# Designing a minibinder for an armadillo repeat protein

The target is an armadillo repeat-containing protein from the Pierini butterflies, and the sequence used here may be a single domain of it. The binding site lies almost entirely on helices, where nonpolar and aromatic side chains sit among polar and acidic ones.

Target sequence: MFSSLSYLKKHTPENGTDRESYLSVLVDEYLNSNSVDAKCQVLANLANFAYDPINYVFIRDVGVYDIFLYVIKNEANSQLLHFAAAGICNLCSDPLNVDYLMKHDGVKPLENLLTSTHSETVADVITTFIQIYNNTSISNDSQRPRKSHEQDAVKQVSLHCSQ

The starting design is a minibinder of 71 residues with three helices.

Starting sequence: MSGMRKMSRADAREELKKLLAPALKRFSEEQKAAGYSTSAEDVLAEPFRQRGRNFNEESQEILREILEGLE

Modelled complex:
């Protein structure tokens, strides 16, 4: 139920895979739990890990993203849905995670959550769709910083040097 | 929204507005009932404002257009 964090704290790895090991244990705990309360606690913890971009590769690799997707596709419990939507919202600040969502058929289940009575879920789903709009390949190519800071700065430096 | 990669940016923008308008207007009404202002800027106060502080100008304009009925 709640012992997963205490258990993980004991495992202090010496290399750069400690986050992956933590997430793998949490995935196992989620999948093996028979209690909705325990699933909610683990899922909230997993969604928190989705805030930090250092975790994105591991979240895709060890099945955390797939748990979020399964929840929005198949679960009716409002807390599970809330935490899965929050996790996906955190991930979709990155174009690679937007691509992952679209490739794994996550868009329609998110659209269905726009009618949720849970206001934080609705807020996260609205935010996610704005992030999808911003982080598609068209948005990334034409709206990336090379136009607003990088392109202008590099162009200005180049123009100063050649002028 | 799943077809966004295949449309022009203008078409994608209109699809986004159509998708979000009912939910954003309902969220705005719930915020008003909770004691927040109904202006577009004030509706962004709760979770939207925390995340929306990183929204670019275009995204903020889209949200404002929906809330003010300018679409």
């Amino acid at each position: 139920m709640f012992s997963s964090l205490s258990y993980l704290k004991k495992h202090t790895p010496e290399n750069g895979t400690d986050r992956e090991s933590y997430l793998s244990v949490l995935v196992d705990e989620y999948l093996n739990s028979n209690s909705v309360d325990a699933k909610c606690q683990v899922l909230a913890n997993l969604a928190n890990f989705a805030y930090d971009p250092i975790n994105y590769v591991f979240i895709r690799d060890v099945g955390v993203y797939d748990i979020f997707l399964y929840v929005i596709k198949n679960e009716a419990n409002s807390q599970l849905l809330h935490f899965a939507a929050a996790g996906i919202c955190n991930l979709c600040s990155d174009p690679l995670n937007v691509d992952y969502l679209m490739k794994h058929d996550g868009v329609k289940p998110l659209e269905n959550l726009l009618t949720s009575t849970h206001s934080e879920t609705v807020a996260d789903v609205i935010t996610t769709f704005i992030q999808i709009y911003n982080n598609t390949s068209i948005s990334n190519d034409s709206q990336r910083p090379r136009k607003s800071h990088e392109q202008d700065a590099v162009k200005q430096v180049s123009l100063h040097c050649s002028q | 929204m799943s077809g966004m990669r295949k449309m022009s940016r203008a078409d994608a923008r209109e699809e986004l507005k159509k998708l979000l308008a009912p939910a954003l207007k309902r969220f705005s009404e719930e915020q008003k009932a909770a004691g927040y202002s109904t202006s577009a800027e004030d509706v962004l106060a709760e979770p939207f404002r925390q995340r929306g502080r990183n929204f670019n100008e275009e995204s903020q304009e889209i949200l404002r257009e929906i809330l003010e009925g300018l679409e």

Every structure and every effect on binding described here is predicted by computation, not measured. Each mutant is made from the best design so far and compared with it. Substitutions always belong to the binder, and residues of the target are labeled as such.

## The first helix

L20K is predicted to bind much worse. L20, in the binder's first helix, lies against a nonpolar patch formed by target L114, I126, F129 and I130. The lysine only grazes target L114, the binder shifts, and its R26 loses hydrogen bonds to the backbone of target L114 and S116. The likely cause is that the patch offers a charged group nothing in exchange for the water it would have to shed. Leucine stays.

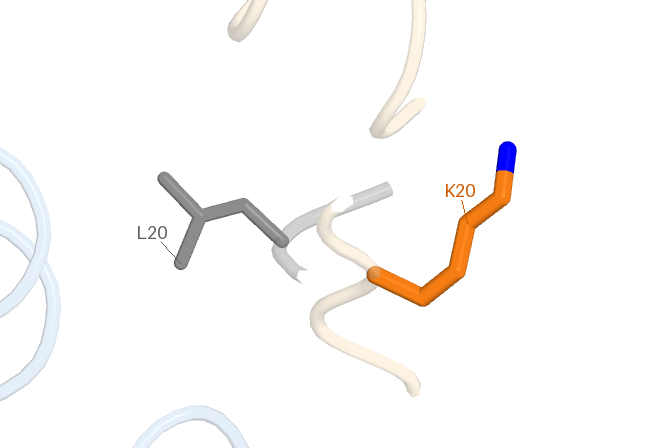
L20K, with the old binder laid onto the new pose and the old side chain gray, the new one orange; target residues, blue in the close-ups, are too distant to appear here. Throughout, dashed lines are the polar contacts of just the one model drawn; only those that persist from model to model count as bonds in the text.

L19D+R26Q+F55L is expected to hurt binding and is set aside. In the first helix, L19 rests on target E111, L114 and F129, whereas aspartate finds no lasting contact, perhaps because it is short and shares the charge of target E111. Q26 keeps the hydrogen bond to the backbone of target S116 but loses the one to L114. In the loop before the third helix, F55 covers target T127 and I130, while the smaller leucine merely brushes T127. The pose shifts, and since every substitution gives something up, none can be singled out.

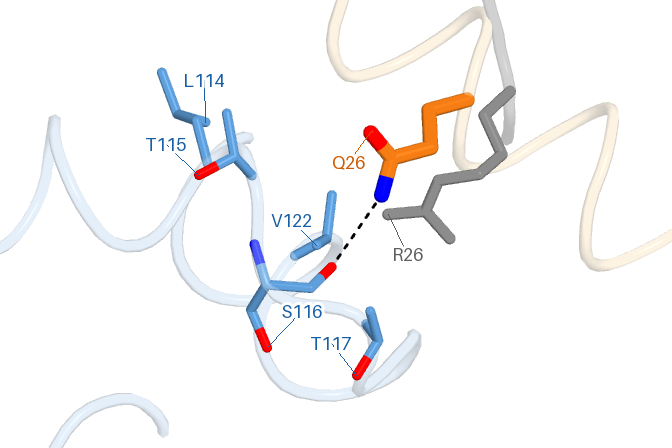
R26Q beside target L114, T115, S116, T117 and V122.

R13L is predicted to be harmless, though it brings no gain. Arginine and leucine both lie against target Y133 from the first helix, which suggests that this contact uses the hydrocarbon part of the side chain and does not need a charge. Elsewhere, binder E58 lets go of target Y133, while binder R51 and R53 pick up contacts. The starting design remains the best design so far.

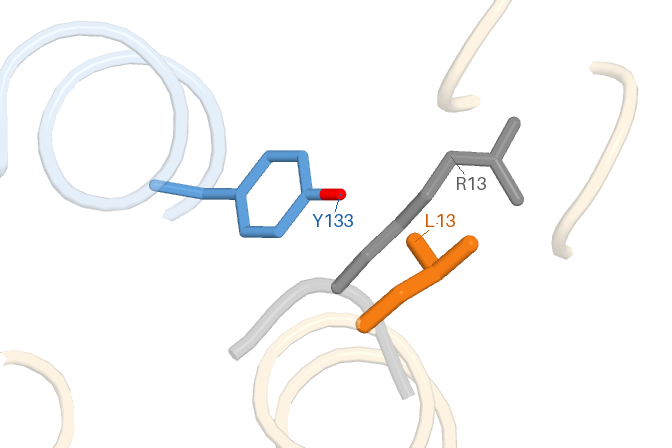
R13L next to target Y133, with the old binder laid onto the new pose.

## The contacts around target Y133

R9E+F48R+N56P is predicted to impair binding. R9, early in the first helix, packs against target Y133 and hydrogen-bonds to both its side chain and its backbone. Glutamate, which cannot donate a hydrogen bond as arginine does, hardly reaches that residue. In the second helix, R48 keeps the phenylalanine's contact with target A123 but loses the nonpolar I126. The loop residue P56 sits closer against target N134 than the asparagine did, but the pose shifts and binder M1 loses its hold on target E111 and F129. These substitutions are dropped.

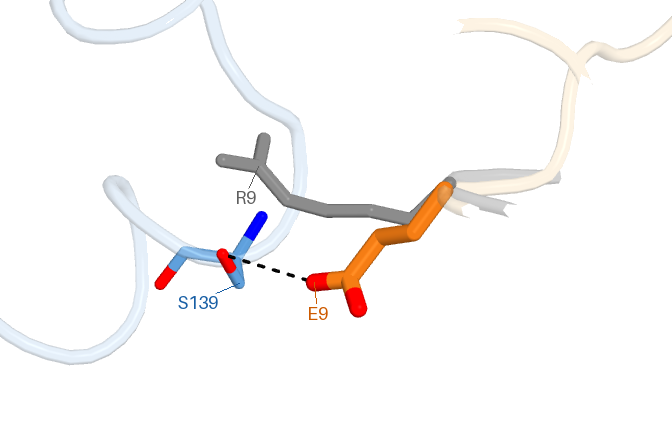
R9E near target S139, with the old binder laid onto the new pose.

M4I+K6N+R9H is predicted to improve binding and becomes the best design so far. In the amino-terminal loop, M4 touches target I132, Y133 and T136, of which isoleucine keeps only Y133. Neither lysine nor asparagine at position 6 makes a steady contact. H9 gives up the bond to the backbone of target Y133 but still packs against that residue and hydrogen-bonds to it, as suits a ring that is both aromatic and polar.

The changed side chains thus make no obvious gain themselves. The benefit may come from the accompanying shift in pose, which brings binder L44 against target I126 and gives it a backbone hydrogen bond with T127. All three substitutions are carried forward together.

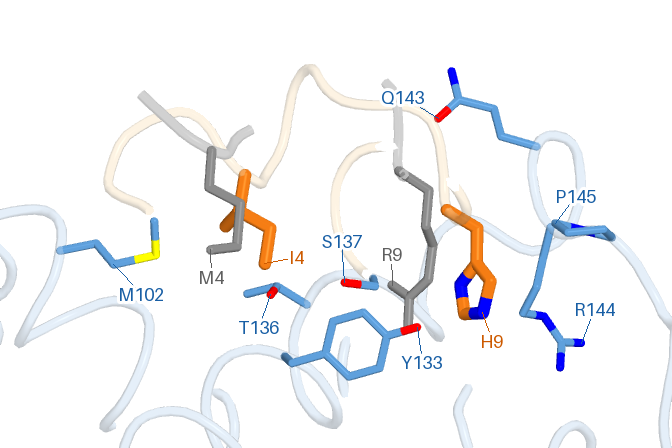
R9H and M4I, with target residues including M102, Y133, T136 and S137.

## The second and third helices

R51H is predicted to be harmful in this design. In the current pose, R51 reaches from the second helix to pack against target Y51, hydrogen-bonding to the backbone of target Y51 and N90 and to the side chains of Y56 and S93. The shorter histidine only skims target A123 and D124. The binder shifts, and its L44 comes away from target A123 and I126, although binder H9 and F27 gain contacts. In this setting histidine seems unable to replace the arginine's polar network, and R51 is retained.

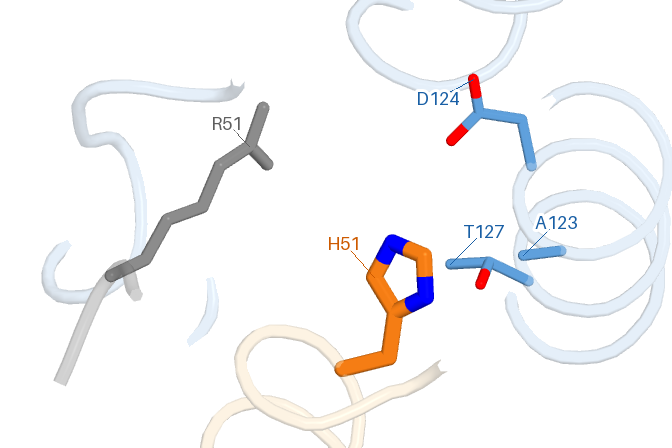
R51H near target A123, D124 and T127, with the old binder laid onto the new pose.

S59A is also predicted to bind worse. S59, in the third helix, hydrogen-bonds to target N134. Alanine lacks the hydroxyl group and packs against target I130 instead. The pose moves, with binder A23 and L44 both leaving target I126 while other contacts form. The small hydroxyl probably helps to hold this helix in register, a job that a little nonpolar contact does not do. Serine is kept.

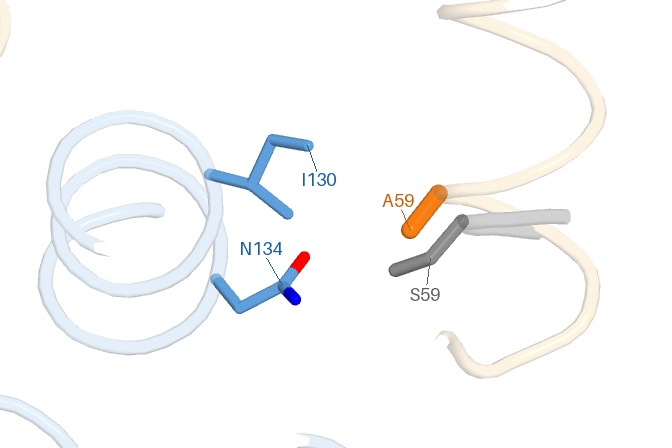
S59A with target I130 and N134.

## The nonpolar core and the flanking loops

For M1T+L19F+F55Q, the prediction is impaired binding. M1 packs against target F129 and makes a backbone hydrogen bond with E111, whereas threonine has no stable contact. F19 keeps the leucine's partners, target E111, L114 and F129, and adds H160 and C161. The polar Q55 abandons target I130, on which the phenylalanine rested. As the pose shifts, binder R5 also loses its salt bridge to target D99. Losses in the loops may outweigh the wider reach of F19, whose own effect is unknown, and the mutant is not kept.

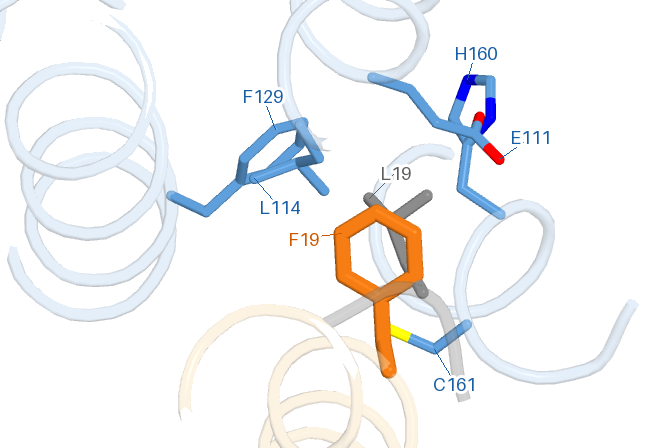
L19F among target E111, L114, F129, H160 and C161.

L16K+E30N+L63Y is expected to hurt binding severely, and the binder takes up a different pose. L16, in the first helix, packs against the aromatic rings of target F129 and Y133. Lysine leaves F129 and lies against M102 and Y133. Farther along that helix, position 30 trades a faint contact with target S119 for an equally faint one with T115. In the third helix, the bulkier Y63 meets target I126 where leucine met I130. A charge beside the aromatic rings or crowding at position 63 could each unseat the binder, so both leucines stay, as does E30.

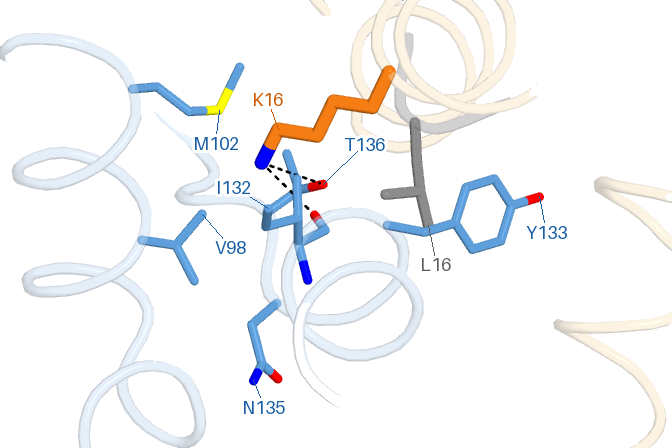
L16K near target V98, M102, I132 and Y133, with the old binder laid onto the new pose.

R53M is predicted to be helpful. In the loop after the second helix, R53 makes only glancing contact with target S93, while methionine settles against target C89 and Q131. A flexible, uncharged side chain plausibly fits the cysteine and the hydrocarbon part of the glutamine better. Nearby, binder R51 gains contact with target C89 and a salt bridge to D124, and binder E30 hydrogen-bonds to target S119. Although binder L44, F48 and F55 give up some contacts, this mutant becomes the best design so far.

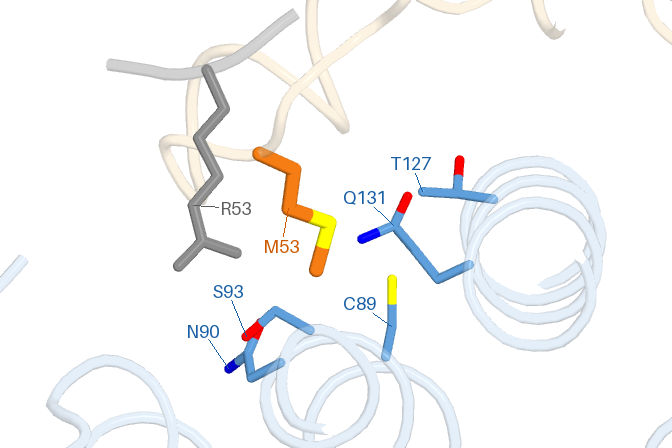
R53M with target C89, N90, S93, T127 and Q131.

## The rim of the interface

E58L is predicted to impair binding. From the third helix, E58 both packs against target Y133 and hydrogen-bonds to it. Leucine has no polar group to offer and makes only marginal contact with target Y133 and N134. Binder R5 also loses its packing against target D99, and binder L44 leaves target I126. Leucine was tolerated beside the same tyrosine at position 13, but this position appears to call for a hydrogen-bonding partner, so glutamate remains.

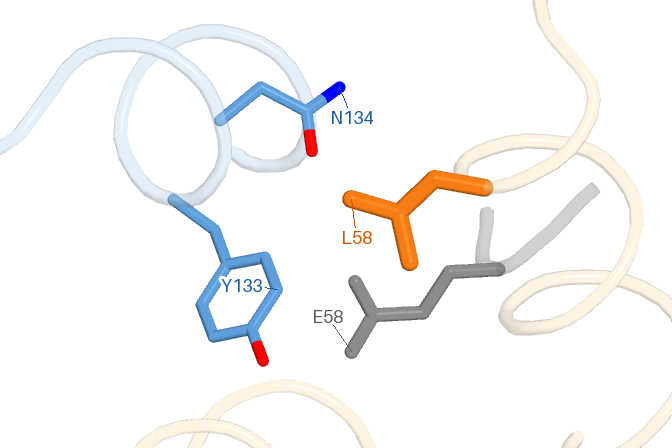
E58L beside target Y133 and N134.

R5A+R26L+F27Y is predicted to be harmless, leaving binding about where it was. The loop residue R5 packs against target D99 and M102 and forms a salt bridge with D99, whereas alanine just grazes T136 and N140. L26 cannot make the arginine's hydrogen bonds to the backbone of target L114 and S116. Y27 lies against target S119 and A123, as phenylalanine did. The contacts do not explain why these losses cost so little, though polar bonds at an exposed edge often add little because water competes for them. The best design so far is unchanged.

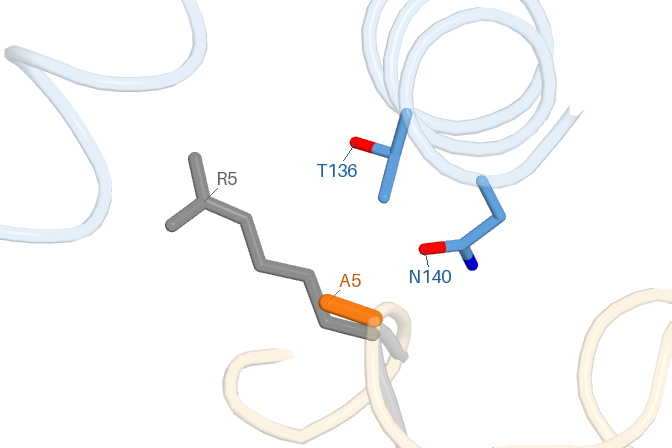
R5A near target T136 and N140, with the old binder laid onto the new pose.

L19K+L24Q+R51H is predicted to be very harmful. Before the substitutions, L19 lies against target E111, L114 and F129, and L24, also in the first helix, lies against I126. R51 packs against target Y51, C89 and N90, with a hydrogen bond to N90 and a salt bridge to D124. The mutant cannot be placed reliably on the target, so its contacts are unknown. Making two leucines polar could well undermine the nonpolar face of the helix, but their share cannot be separated from that of H51. The mutant is discarded.

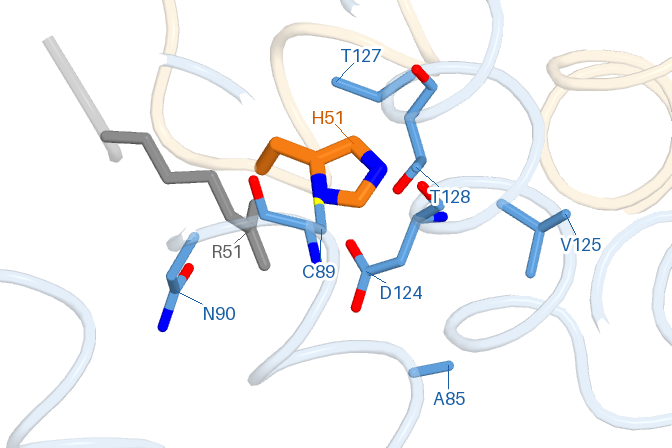
R51H near target C89, N90, D124 and T127, with the mutant laid onto the earlier design's pose.

S8T+M53R is expected to hurt and is not adopted. S8, just before the first helix, has no steady partner, and threonine only brushes target I138 and D141. The restored R53 hydrogen-bonds to target Q131 but gives up the methionine's packing against C89 and Q131. Together with the earlier result for R53M alone, this suggests that nonpolar packing is worth more here than the new hydrogen bond.

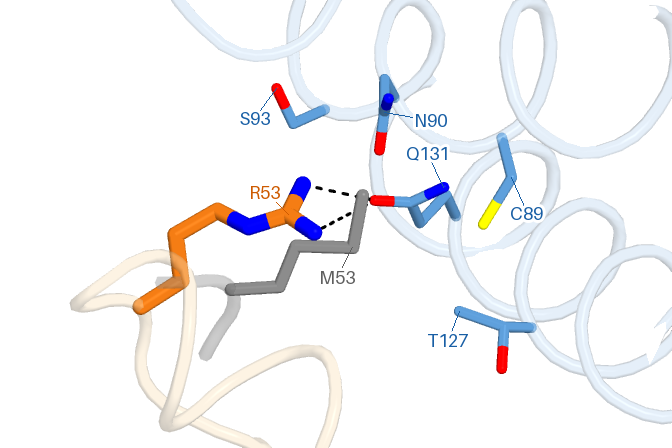
M53R with target C89, N90, S93, T127 and Q131.

M1K+I62V is predicted to bind far worse. Lysine keeps neither the packing of M1 against target F129 nor its backbone hydrogen bond with E111. In the third helix, I62 rests on target Y133, and valine, shorter by one carbon, no longer holds that contact. The pose shifts, and binder R5 and L44 lose packing against target D99 and A123, respectively. Each substitution removes a nonpolar contact with an aromatic ring, so either or both may be responsible, and neither is kept.

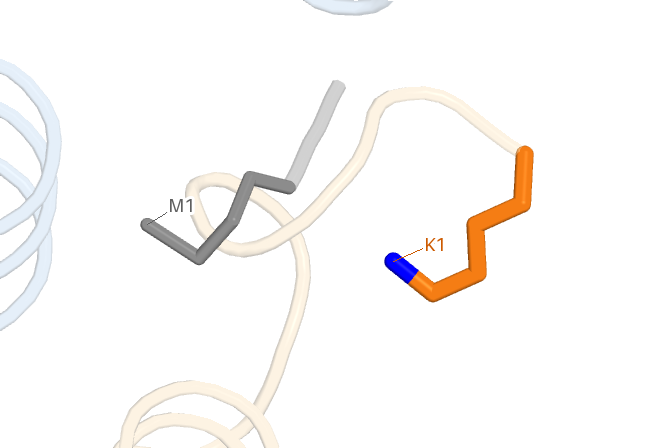
M1K, with the old binder laid onto the new pose and no target residue near enough to be drawn.

R5Y+R51H is predicted to improve binding and is kept. Y5 gives up the salt bridge to target D99, but its ring packs against M102 and T136. H51 loses the arginine's contact with target Y51, yet packs against A86 and C89, keeps a hydrogen bond to N90, and replaces the salt bridge to D124 with a hydrogen bond. Binder S2 gains contact with target V107 and binder L20 with target I130, while binder E30 and L44 lose contacts.

R51H alone was predicted to be harmful in an earlier design, where the histidine hardly engaged the target. The neighboring M53, absent then, may help to seat it, or Y5 may supply the gain. These mutants do not distinguish the two explanations.

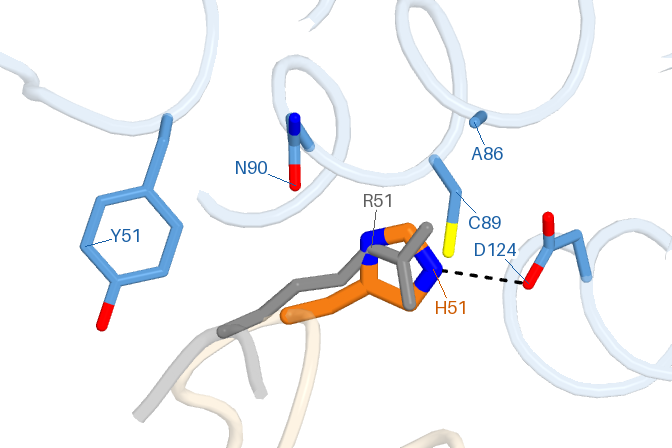
R51H with target Y51, A86, C89, N90 and D124.

## What the target asks of a binder

The best design overall is this last mutant, which carries M4I+R5Y+K6N+R9H+R51H+R53M. It is predicted to bind much better than the starting design, and its interface is modelled with confidence.

Final sequence: MSGIYNMSHADAREELKKLLAPALKRFSEEQKAAGYSTSAEDVLAEPFRQHGMNFNEESQEILREILEGLE

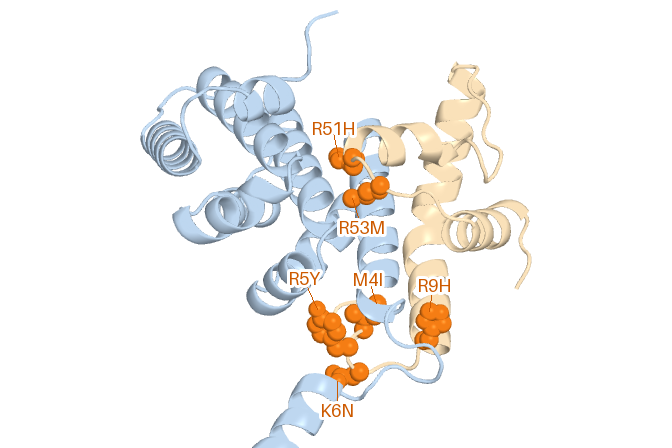
The final complex, with the target pale blue, the binder pale orange and the side chains that differ from the start as orange spheres.

The predictions favor a nonpolar face over target L114, I126, F129 and I130, supplied by binder L16, L19, L20, A23 and L24, with F48 and L63 alongside. The evidence is clearest at position 20, where lysine alone brings a large predicted loss. Charged or polar residues at 16, 19 and 24 also appear in poorer mutants, though always with other substitutions.

Around target Y133, the favored arrangement mixes packing from binder I4, A12, R13, L16 and I62 with hydrogen bonds from H9 and E58, while S59 bonds to target N134. Position 13 accepts leucine, but positions 58 and 59 do better with their polar groups. Keeping M1 and I62 is prudent, since replacing them together is predicted to be very harmful.

Near target C89 and Q131, the predictions favor methionine over arginine at binder position 53. Position 51 seems to need a side chain that can reach and hydrogen-bond to target N90, and histidine is favored there only in the company of Y5 and M53. The salt bridges to target D99 and D124 appear dispensable. What the predictions chiefly warn against is placing charge on the nonpolar patch or removing the hydrogen bonds that binder E58 and S59 make to target Y133 and N134.